The target is a DUF4258 domain-containing protein from Planctomycetota.

Target sequence: MPWYEFVWNDEIVNHLAEHGVTQDEFEDVLTNGDPDMAAQSRSSDRLIQFGETAEGRRLACVYEMIDDITVLPTTAYDID

Starting nanobody, numbered sequentially rather than by an antibody scheme: EVQLVESGGGLVQAGGSLRLSCVASGITIKNLALAWYRQPPGNERDWVATIIKELIEYADSVKGRFTVSRDNAKNTLYLQMNSLEPEDTATYYCWDWNRRIWGQGTLVTVSS

The predicted pose of the binder on its target:
Amino acid sequence: MPWYEFVWNDEIVNHLAEHGVTQDEFEDVLTNGDPDMAAQSRSSDRLIQFGETAEGRRLACVYEMIDDITVLPTTAYDID
Amino acid sequence: EVQLVESGGGLVQAGGSLRLSCVASGITIKNLALAWYRQPPGNERDWVATIIKELIEYADSVKGRFTVSRDNAKNTLYLQMNSLEPEDTATYYCWDWNRRIWGQGTLVTVSS
């Protein structure tokens, strides 16, 4: 089970809210998402995890890794 | 019934180009989260590229050589492959993240 630390600031929180995505939903997708449901590239600053929230929303969550466990969220898309 | 059908594969010399198509039926591809994957012979399926609205991302091994696009009028996702290498030999699949549906694949063989 991966252990993640999330770096949230007001700018990122507000940006996700414009997409109708909460911090809890984003964290849930990254923590509980199927690793086979990801688009990942070592040379890309942007990593993508696909997943479903507890309420059945399907999201694509975009983030960067600052270090081995530290996540910087950048944006999210509702893909329902 | 929702289906994705790939085509455009074939035999090509190293350094050559191919364009693959993924035609969707039973679903409109506009604004969907779509991807290309490939499975080299005897290996697991590898991610190649993803398109979500305006976001397009590529695997390191294909960045700069492959281009994803979609044509909403034709309900088709494309993969333009340039500067092909023998290591690009694989069956290529399109993938719909929204419904978790694979196409049946199209074989690309790159010879020296």

All structures and changes in binding described here are computed predictions, not measurements.

## Variant 1: positions 52, 55 and 59

Adding Ile52Pro, Leu55Tyr and Ala59Tyr to the binder's CDR2 should make binding weaker. Neither design can be placed reliably on the target, so contacts cannot explain the loss. The starting design remains the template, the design on which further substitutions are made.

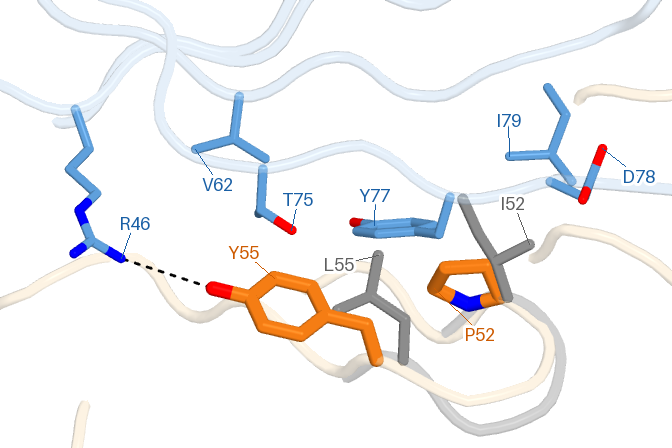
Leu55Tyr and Ile52Pro are overlaid near target Arg46, Val62 and Tyr77, with old side chains gray, new ones orange and target residues blue. In every panel, a dashed line is a polar contact in that particular model; a bond that most other predictions lack is treated as absent in the text.

## Variant 2: position 53

Lys53Phe leaves predicted binding about the same. This CDR2 substitution trades a positive charge for an aromatic ring, but the binder still lacks a credible binding mode. It is not kept.

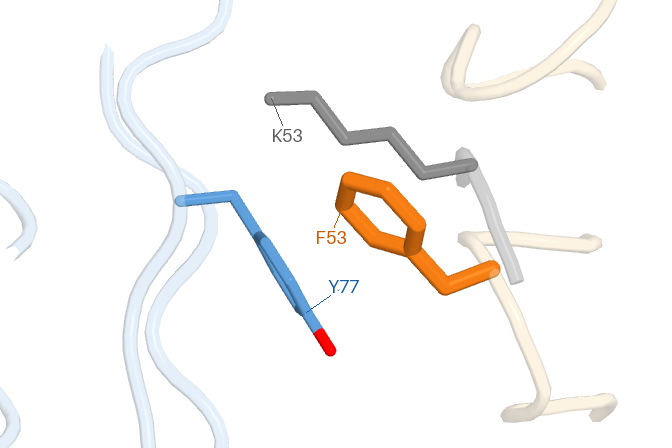
Lys53Phe is shown beside target Tyr77.

## Variant 3: positions 57, 95 and 97

With Glu57Leu, Trp95Phe and Trp97Tyr, the binder's modelled grip tightens. A defined interface appears, with CDR2 Leu57 against target Ala39, Arg46, Leu47 and Ile48. In CDR3, Phe95 and Tyr97 meet target Met37, while Tyr97 also touches target Phe50 and forms a backbone hydrogen bond to target Arg58.

Leucine plausibly suits its largely nonpolar surroundings better than glutamate, though no substitution can be credited alone. All three enter the template.

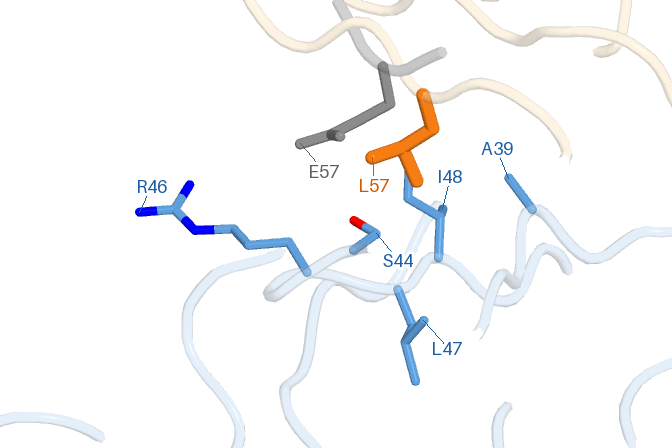
Glu57Leu is shown with target Ala39, Arg46, Leu47 and Ile48.

## Variant 4: position 53

Lys53Phe, compared with the new template, produces tighter predicted binding and is kept. Both side chains lie against target Tyr77, but a ring probably complements that aromatic surface better. Binder Lys63 also gains contact with target Ser43, while binder Leu57 loses target Arg46. The same substitution was neutral earlier, suggesting that it needs an established interface.

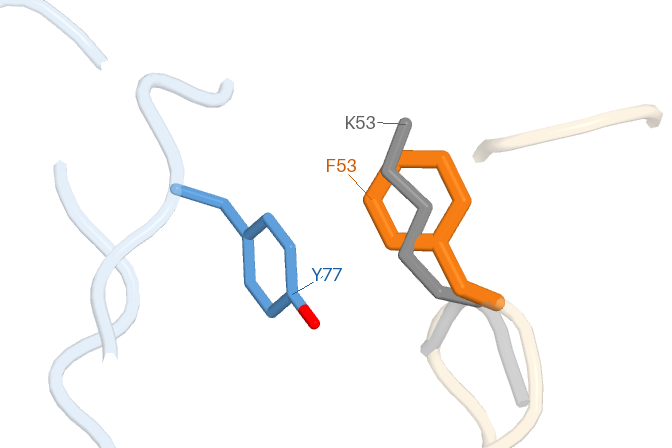
Lys53Phe is shown with target Tyr77.

## Variant 5: positions 50, 97 and 98

Adding Thr50Ser, Tyr97Arg and Asn98Phe should make binding far weaker, and the variant has no dependable placement. In the template, Thr50 touches target Ala39 and Phe50, Tyr97 covers target Met37 and Phe50, and Asn98 hydrogen-bonds with target Arg58 and Ile79. Disturbing any of these could be responsible. The template stands.

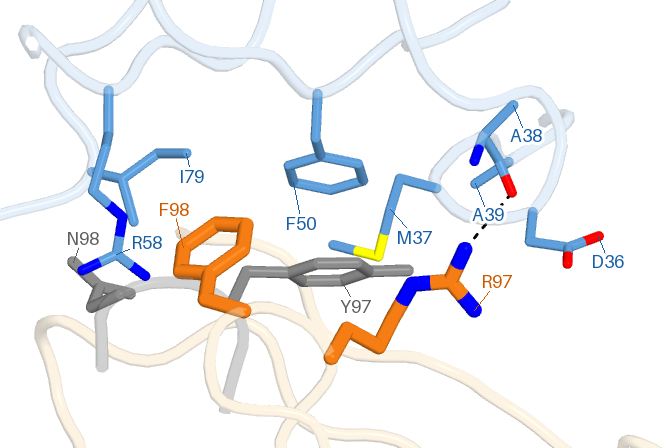
Tyr97Arg and Asn98Phe appear with target Met37, Phe50, Arg58 and Ile79.

## Variant 6: positions 53 and 95

Phe53Gly with Phe95Trp makes predicted binding weaker, and neither is kept. Glycine gives up the contact with target Tyr77, and tryptophan, despite its size, only grazes target Met37. Binder Thr50, Leu55 and Leu57 also lose some packing, which new framework contacts with target Ser41 and Ser43 apparently do not offset.

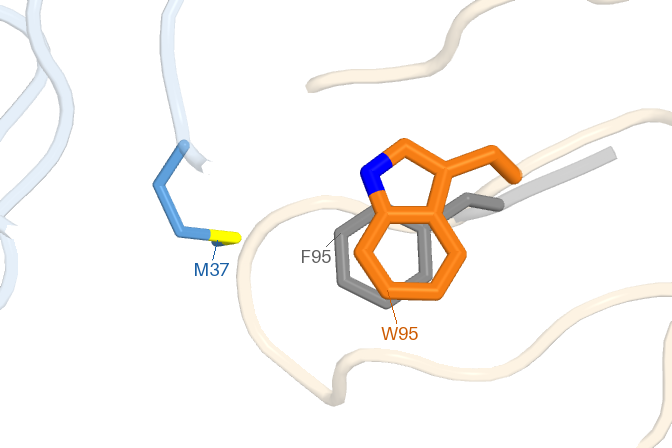
Phe95Trp is shown beside target Met37.

## Variant 7: position 53

The modelled grip of the Phe53Tyr variant neither tightens nor loosens appreciably. Either ring rests on target Tyr77, suggesting that the aromatic surface matters and the hydroxyl adds little. The template retains Phe53.

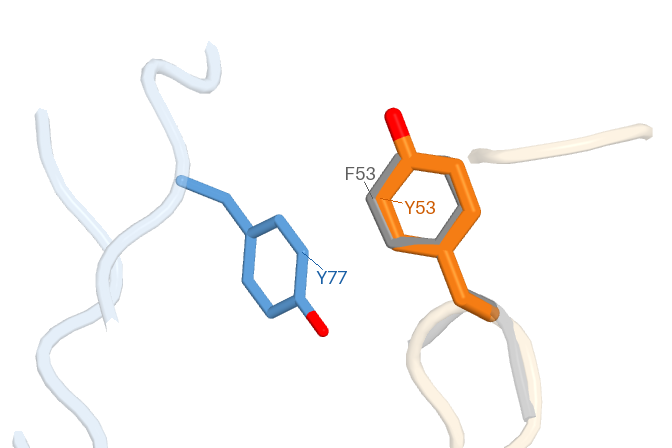
Phe53Tyr is shown beside target Tyr77.

## Variant 8: positions 55, 57 and 100

Leu55Tyr, Leu57Met and Arg100Asp, compared with the template, produce much looser predicted binding and are discarded. No clear binding mode survives. The template's leucines cover a patch around target Ile48, and its Arg100 forms a salt bridge with target Glu52. Aspartate might repel that glutamate, but disturbed CDR2 packing could also contribute.

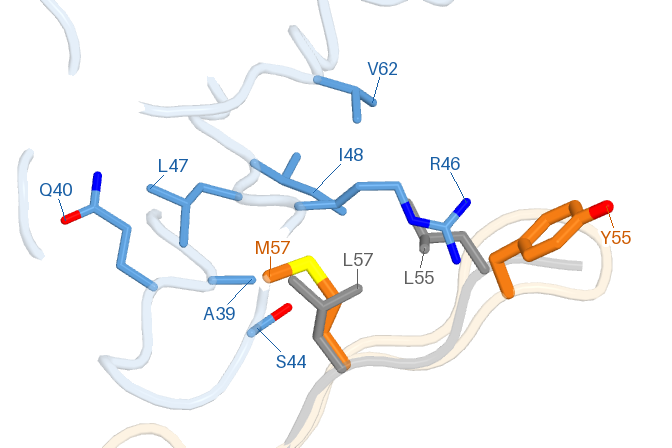
Leu57Met and Leu55Tyr are overlaid on the template's pose near target Ala39, Arg46, Ile48 and Val62.

## Variant 9: positions 55 and 99

Adding Leu55Trp and Arg99His should make binding tighter, and both join the template. Tryptophan keeps leucine's contacts with target Arg46 and Val62, gives up Ile48, and reaches Thr74, Thr75 and Tyr77, hydrogen-bonding to the last. Binder Lys63 loses its packing against target Ser43.

Binder residue 99 only brushes target Arg58 before and after. The broad ring at 55 is therefore the likelier cause, although it is not tested alone.

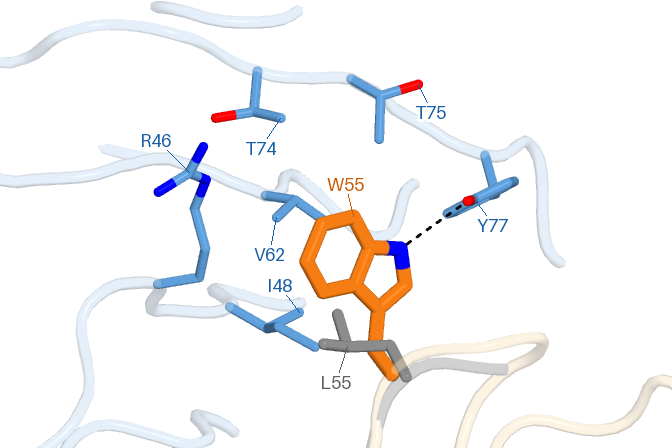
Leu55Trp appears with target Arg46, Val62, Thr74, Thr75 and Tyr77.

## Variant 10: position 100

Arg100Phe makes predicted binding much weaker, so the template is unchanged. Arginine pairs with target Glu52 and lies against target Arg58 despite their like charges, whereas phenylalanine merely skims target Glu18 and His19. Binder Trp55 also loses its packing against target Thr74 and Thr75 and its hydrogen bond to Tyr77, so the cost may extend beyond the salt bridge.

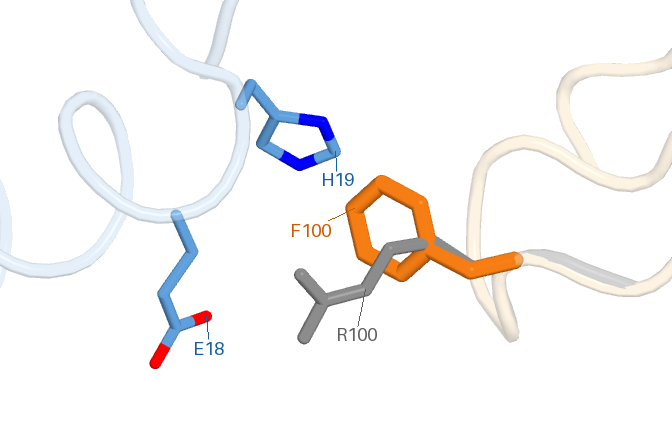
Arg100Phe appears near target Glu18 and His19, with the template overlaid on the variant's pose.

## Variant 11: position 33

The computed grip of the Ala33Pro variant loosens sharply, leaving its placement uncertain. In the template, this CDR1 alanine sits against target Phe50. Proline may crowd that contact or distort the backbone beneath it. Alanine stays.

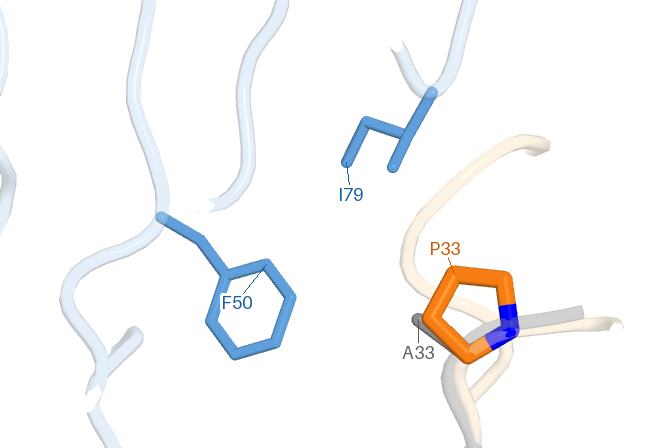
Ala33Pro is overlaid on the template's pose beside target Phe50 and Ile79.

## Variant 12: positions 97, 98 and 100

Tyr97Leu, Asn98Glu and Arg100Trp produce far looser predicted binding than the template and are dropped. The binder docks differently. Its residue 97 leaves target Met37 and Phe50 for Tyr77, and residue 98 trades hydrogen bonds with target Arg58 and Ile79 for ones with His19 and Tyr77. Binder Trp100 has no salt bridge and scarcely reaches target His19. New hydrogen bonds evidently need not mean a better interface.

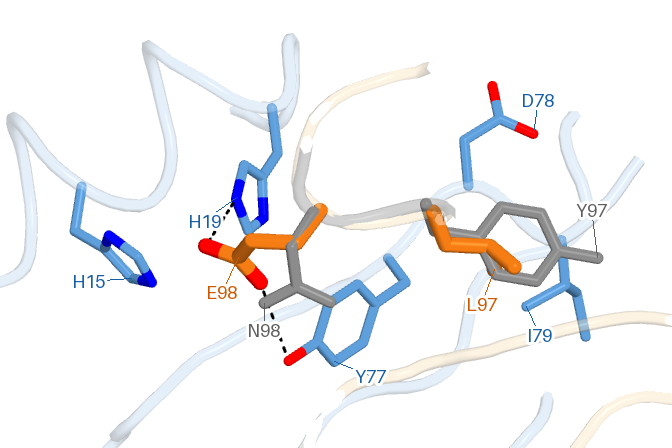
Tyr97Leu and Asn98Glu appear near target His19 and Tyr77, with the template overlaid on the variant's pose.

## Variant 13: positions 52, 57 and 58

Adding Ile52Tyr, Leu57Val and Tyr58Leu should weaken binding greatly, and none is kept. In the template, Ile52 touches target Tyr77, Leu57 covers target Ala39, Leu47 and Ile48, and Tyr58 makes a backbone hydrogen bond to target Ser41. Crowding at 52 or shorter reach at 57 is plausible, but there is no reliable complex to judge from.

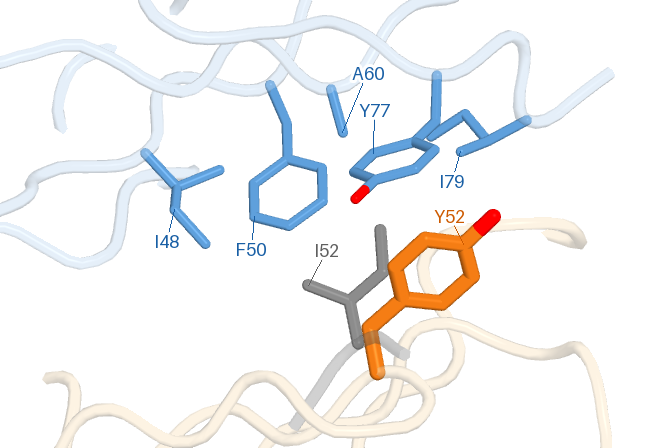
Ile52Tyr is overlaid on the template's pose near target Ile48, Phe50, Ala60 and Tyr77.

## Variant 14: position 33

Ala33Leu makes predicted binding far weaker, with no convincing docking. Leucine is nonpolar like alanine, so the likely problem is too little room against target Phe50, which also fits the proline result. The template keeps Ala33.

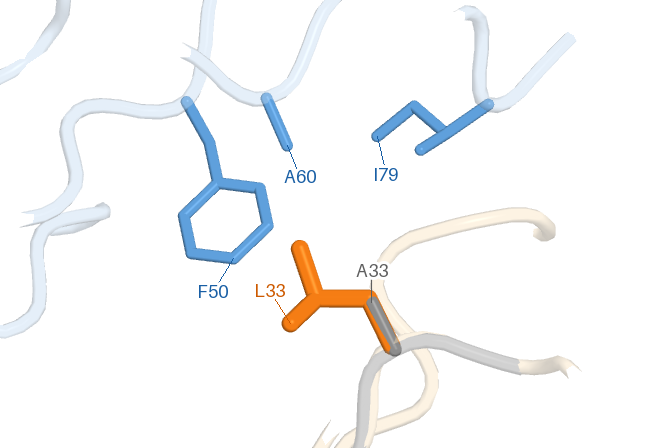
Ala33Leu is overlaid on the template's pose near target Phe50, Ala60 and Ile79.

## Variant 15: positions 52, 95 and 98

With Ile52Asp, Phe95Leu and Asn98Ser, the expected grip loosens greatly and the interface is no longer well defined. The substitutions put a charge where isoleucine meets target Tyr77, remove a ring from beside target Met37, and shorten the residue that hydrogen-bonds to target Ile79. Their effects cannot be separated, and none is retained.

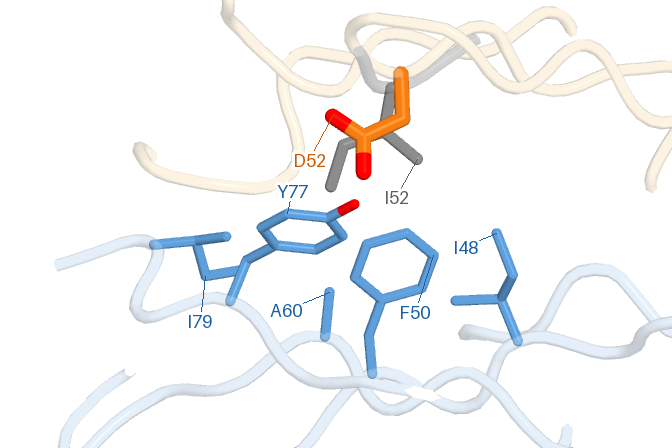
Ile52Asp is overlaid on the template's pose near target Ile48, Ala60 and Tyr77.

## Variant 16: position 98

Asn98Phe, compared with the template, produces much looser predicted binding and no trustworthy placement. Asparagine rests against target Ile79, hydrogen-bonds to its backbone, and makes a backbone hydrogen bond to target Arg58. Phenylalanine is bulkier and its side chain lacks a polar group, which probably explains the loss. Asn98 stays.

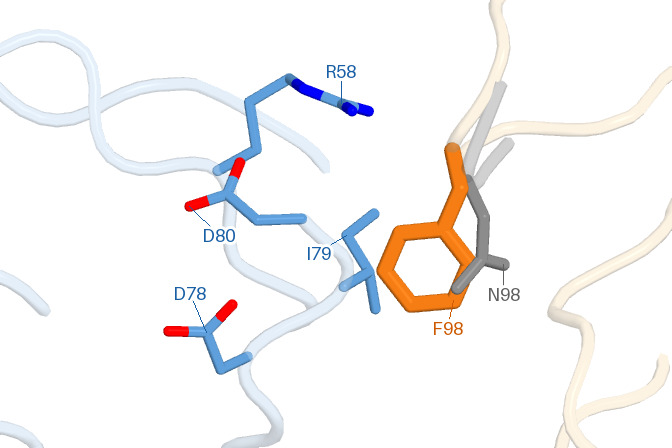
Asn98Phe is overlaid on the template's pose beside target Arg58 and Ile79.

## Variant 17: positions 52, 55 and 100

Adding Ile52Leu, Trp55Tyr and Arg100Phe should make binding tighter, and all three are kept. Leu52 retains target Tyr77 and adds Ile48 and Ala60. Tyr55 preserves most of tryptophan's packing, without target Thr74 or the hydrogen bond to Tyr77. Phe100 leaves target Glu52 and Arg58 for Met37, and binder Tyr97 loses its backbone hydrogen bond to target Arg58.

Added nonpolar packing may outweigh the lost polar contacts. Context appears to matter, since Arg100Phe alone is strongly unfavorable and Tyr55 features in two losing combinations.

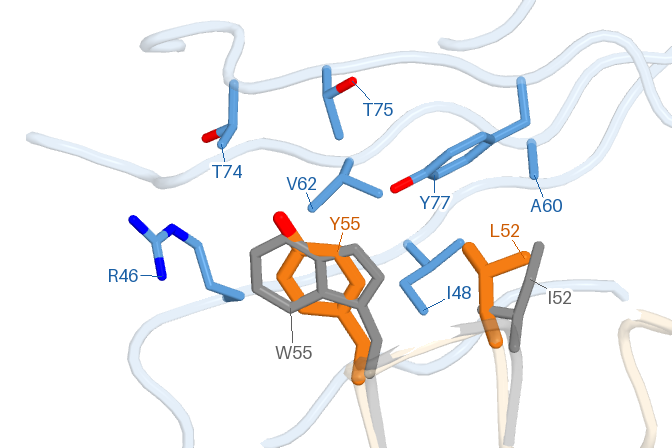
Trp55Tyr and Ile52Leu appear with target Arg46, Ile48, Ala60, Val62 and Tyr77.

## The resulting design

Variant 17 is the best design overall and is predicted to bind far better than the starting nanobody. It carries Ile52Leu, Lys53Phe, Leu55Tyr, Glu57Leu, Trp95Phe, Trp97Tyr, Arg99His and Arg100Phe.

Final sequence: EVQLVESGGGLVQAGGSLRLSCVASGITIKNLALAWYRQPPGNERDWVATILFEYILYADSVKGRFTVSRDNAKNTLYLQMNSLEPEDTATYYCFDYNHFIWGQGTLVTVSS

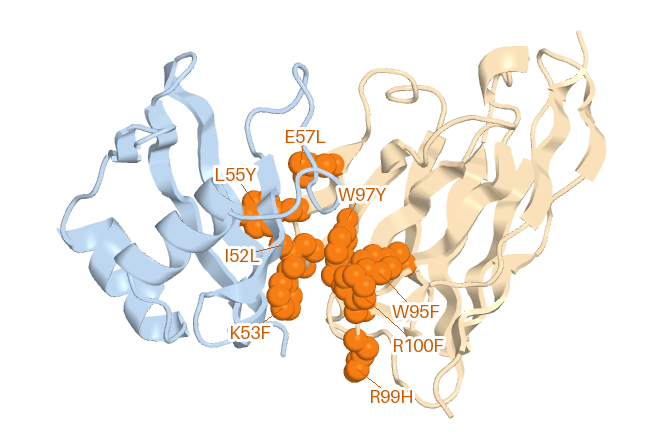
The final complex shows the target in pale blue, the binder in pale orange and the side chains that differ from the start as orange spheres.

## What the target wants

The predictions favor nonpolar coverage of two neighboring patches. Around target Ile48 and Tyr77, they favor CDR2 leucines at 52 and 57, phenylalanine or tyrosine at 53, and an aromatic residue at 55. Around target Met37 and Phe50, they favor binder Phe95 and Tyr97, with a small alanine at 33. Binder position 100 suits arginine paired with target Glu52, or phenylalanine when accompanied by Leu52 and Tyr55.

Among polar contacts, binder Asn98 against the backbone of target Ile79 has the clearest support. The final model also pairs framework Tyr37 and Arg45 with target Asp36, and framework Asp60 and Lys63 with target Ser43, although no variant tests these.

The predictions argue against leucine or proline at binder position 33, phenylalanine at 98, and Arg100Phe on its own. Charged residues at 52, 97 or 98 and glycine at 53 also look unfavorable, but that evidence comes only from combined substitutions.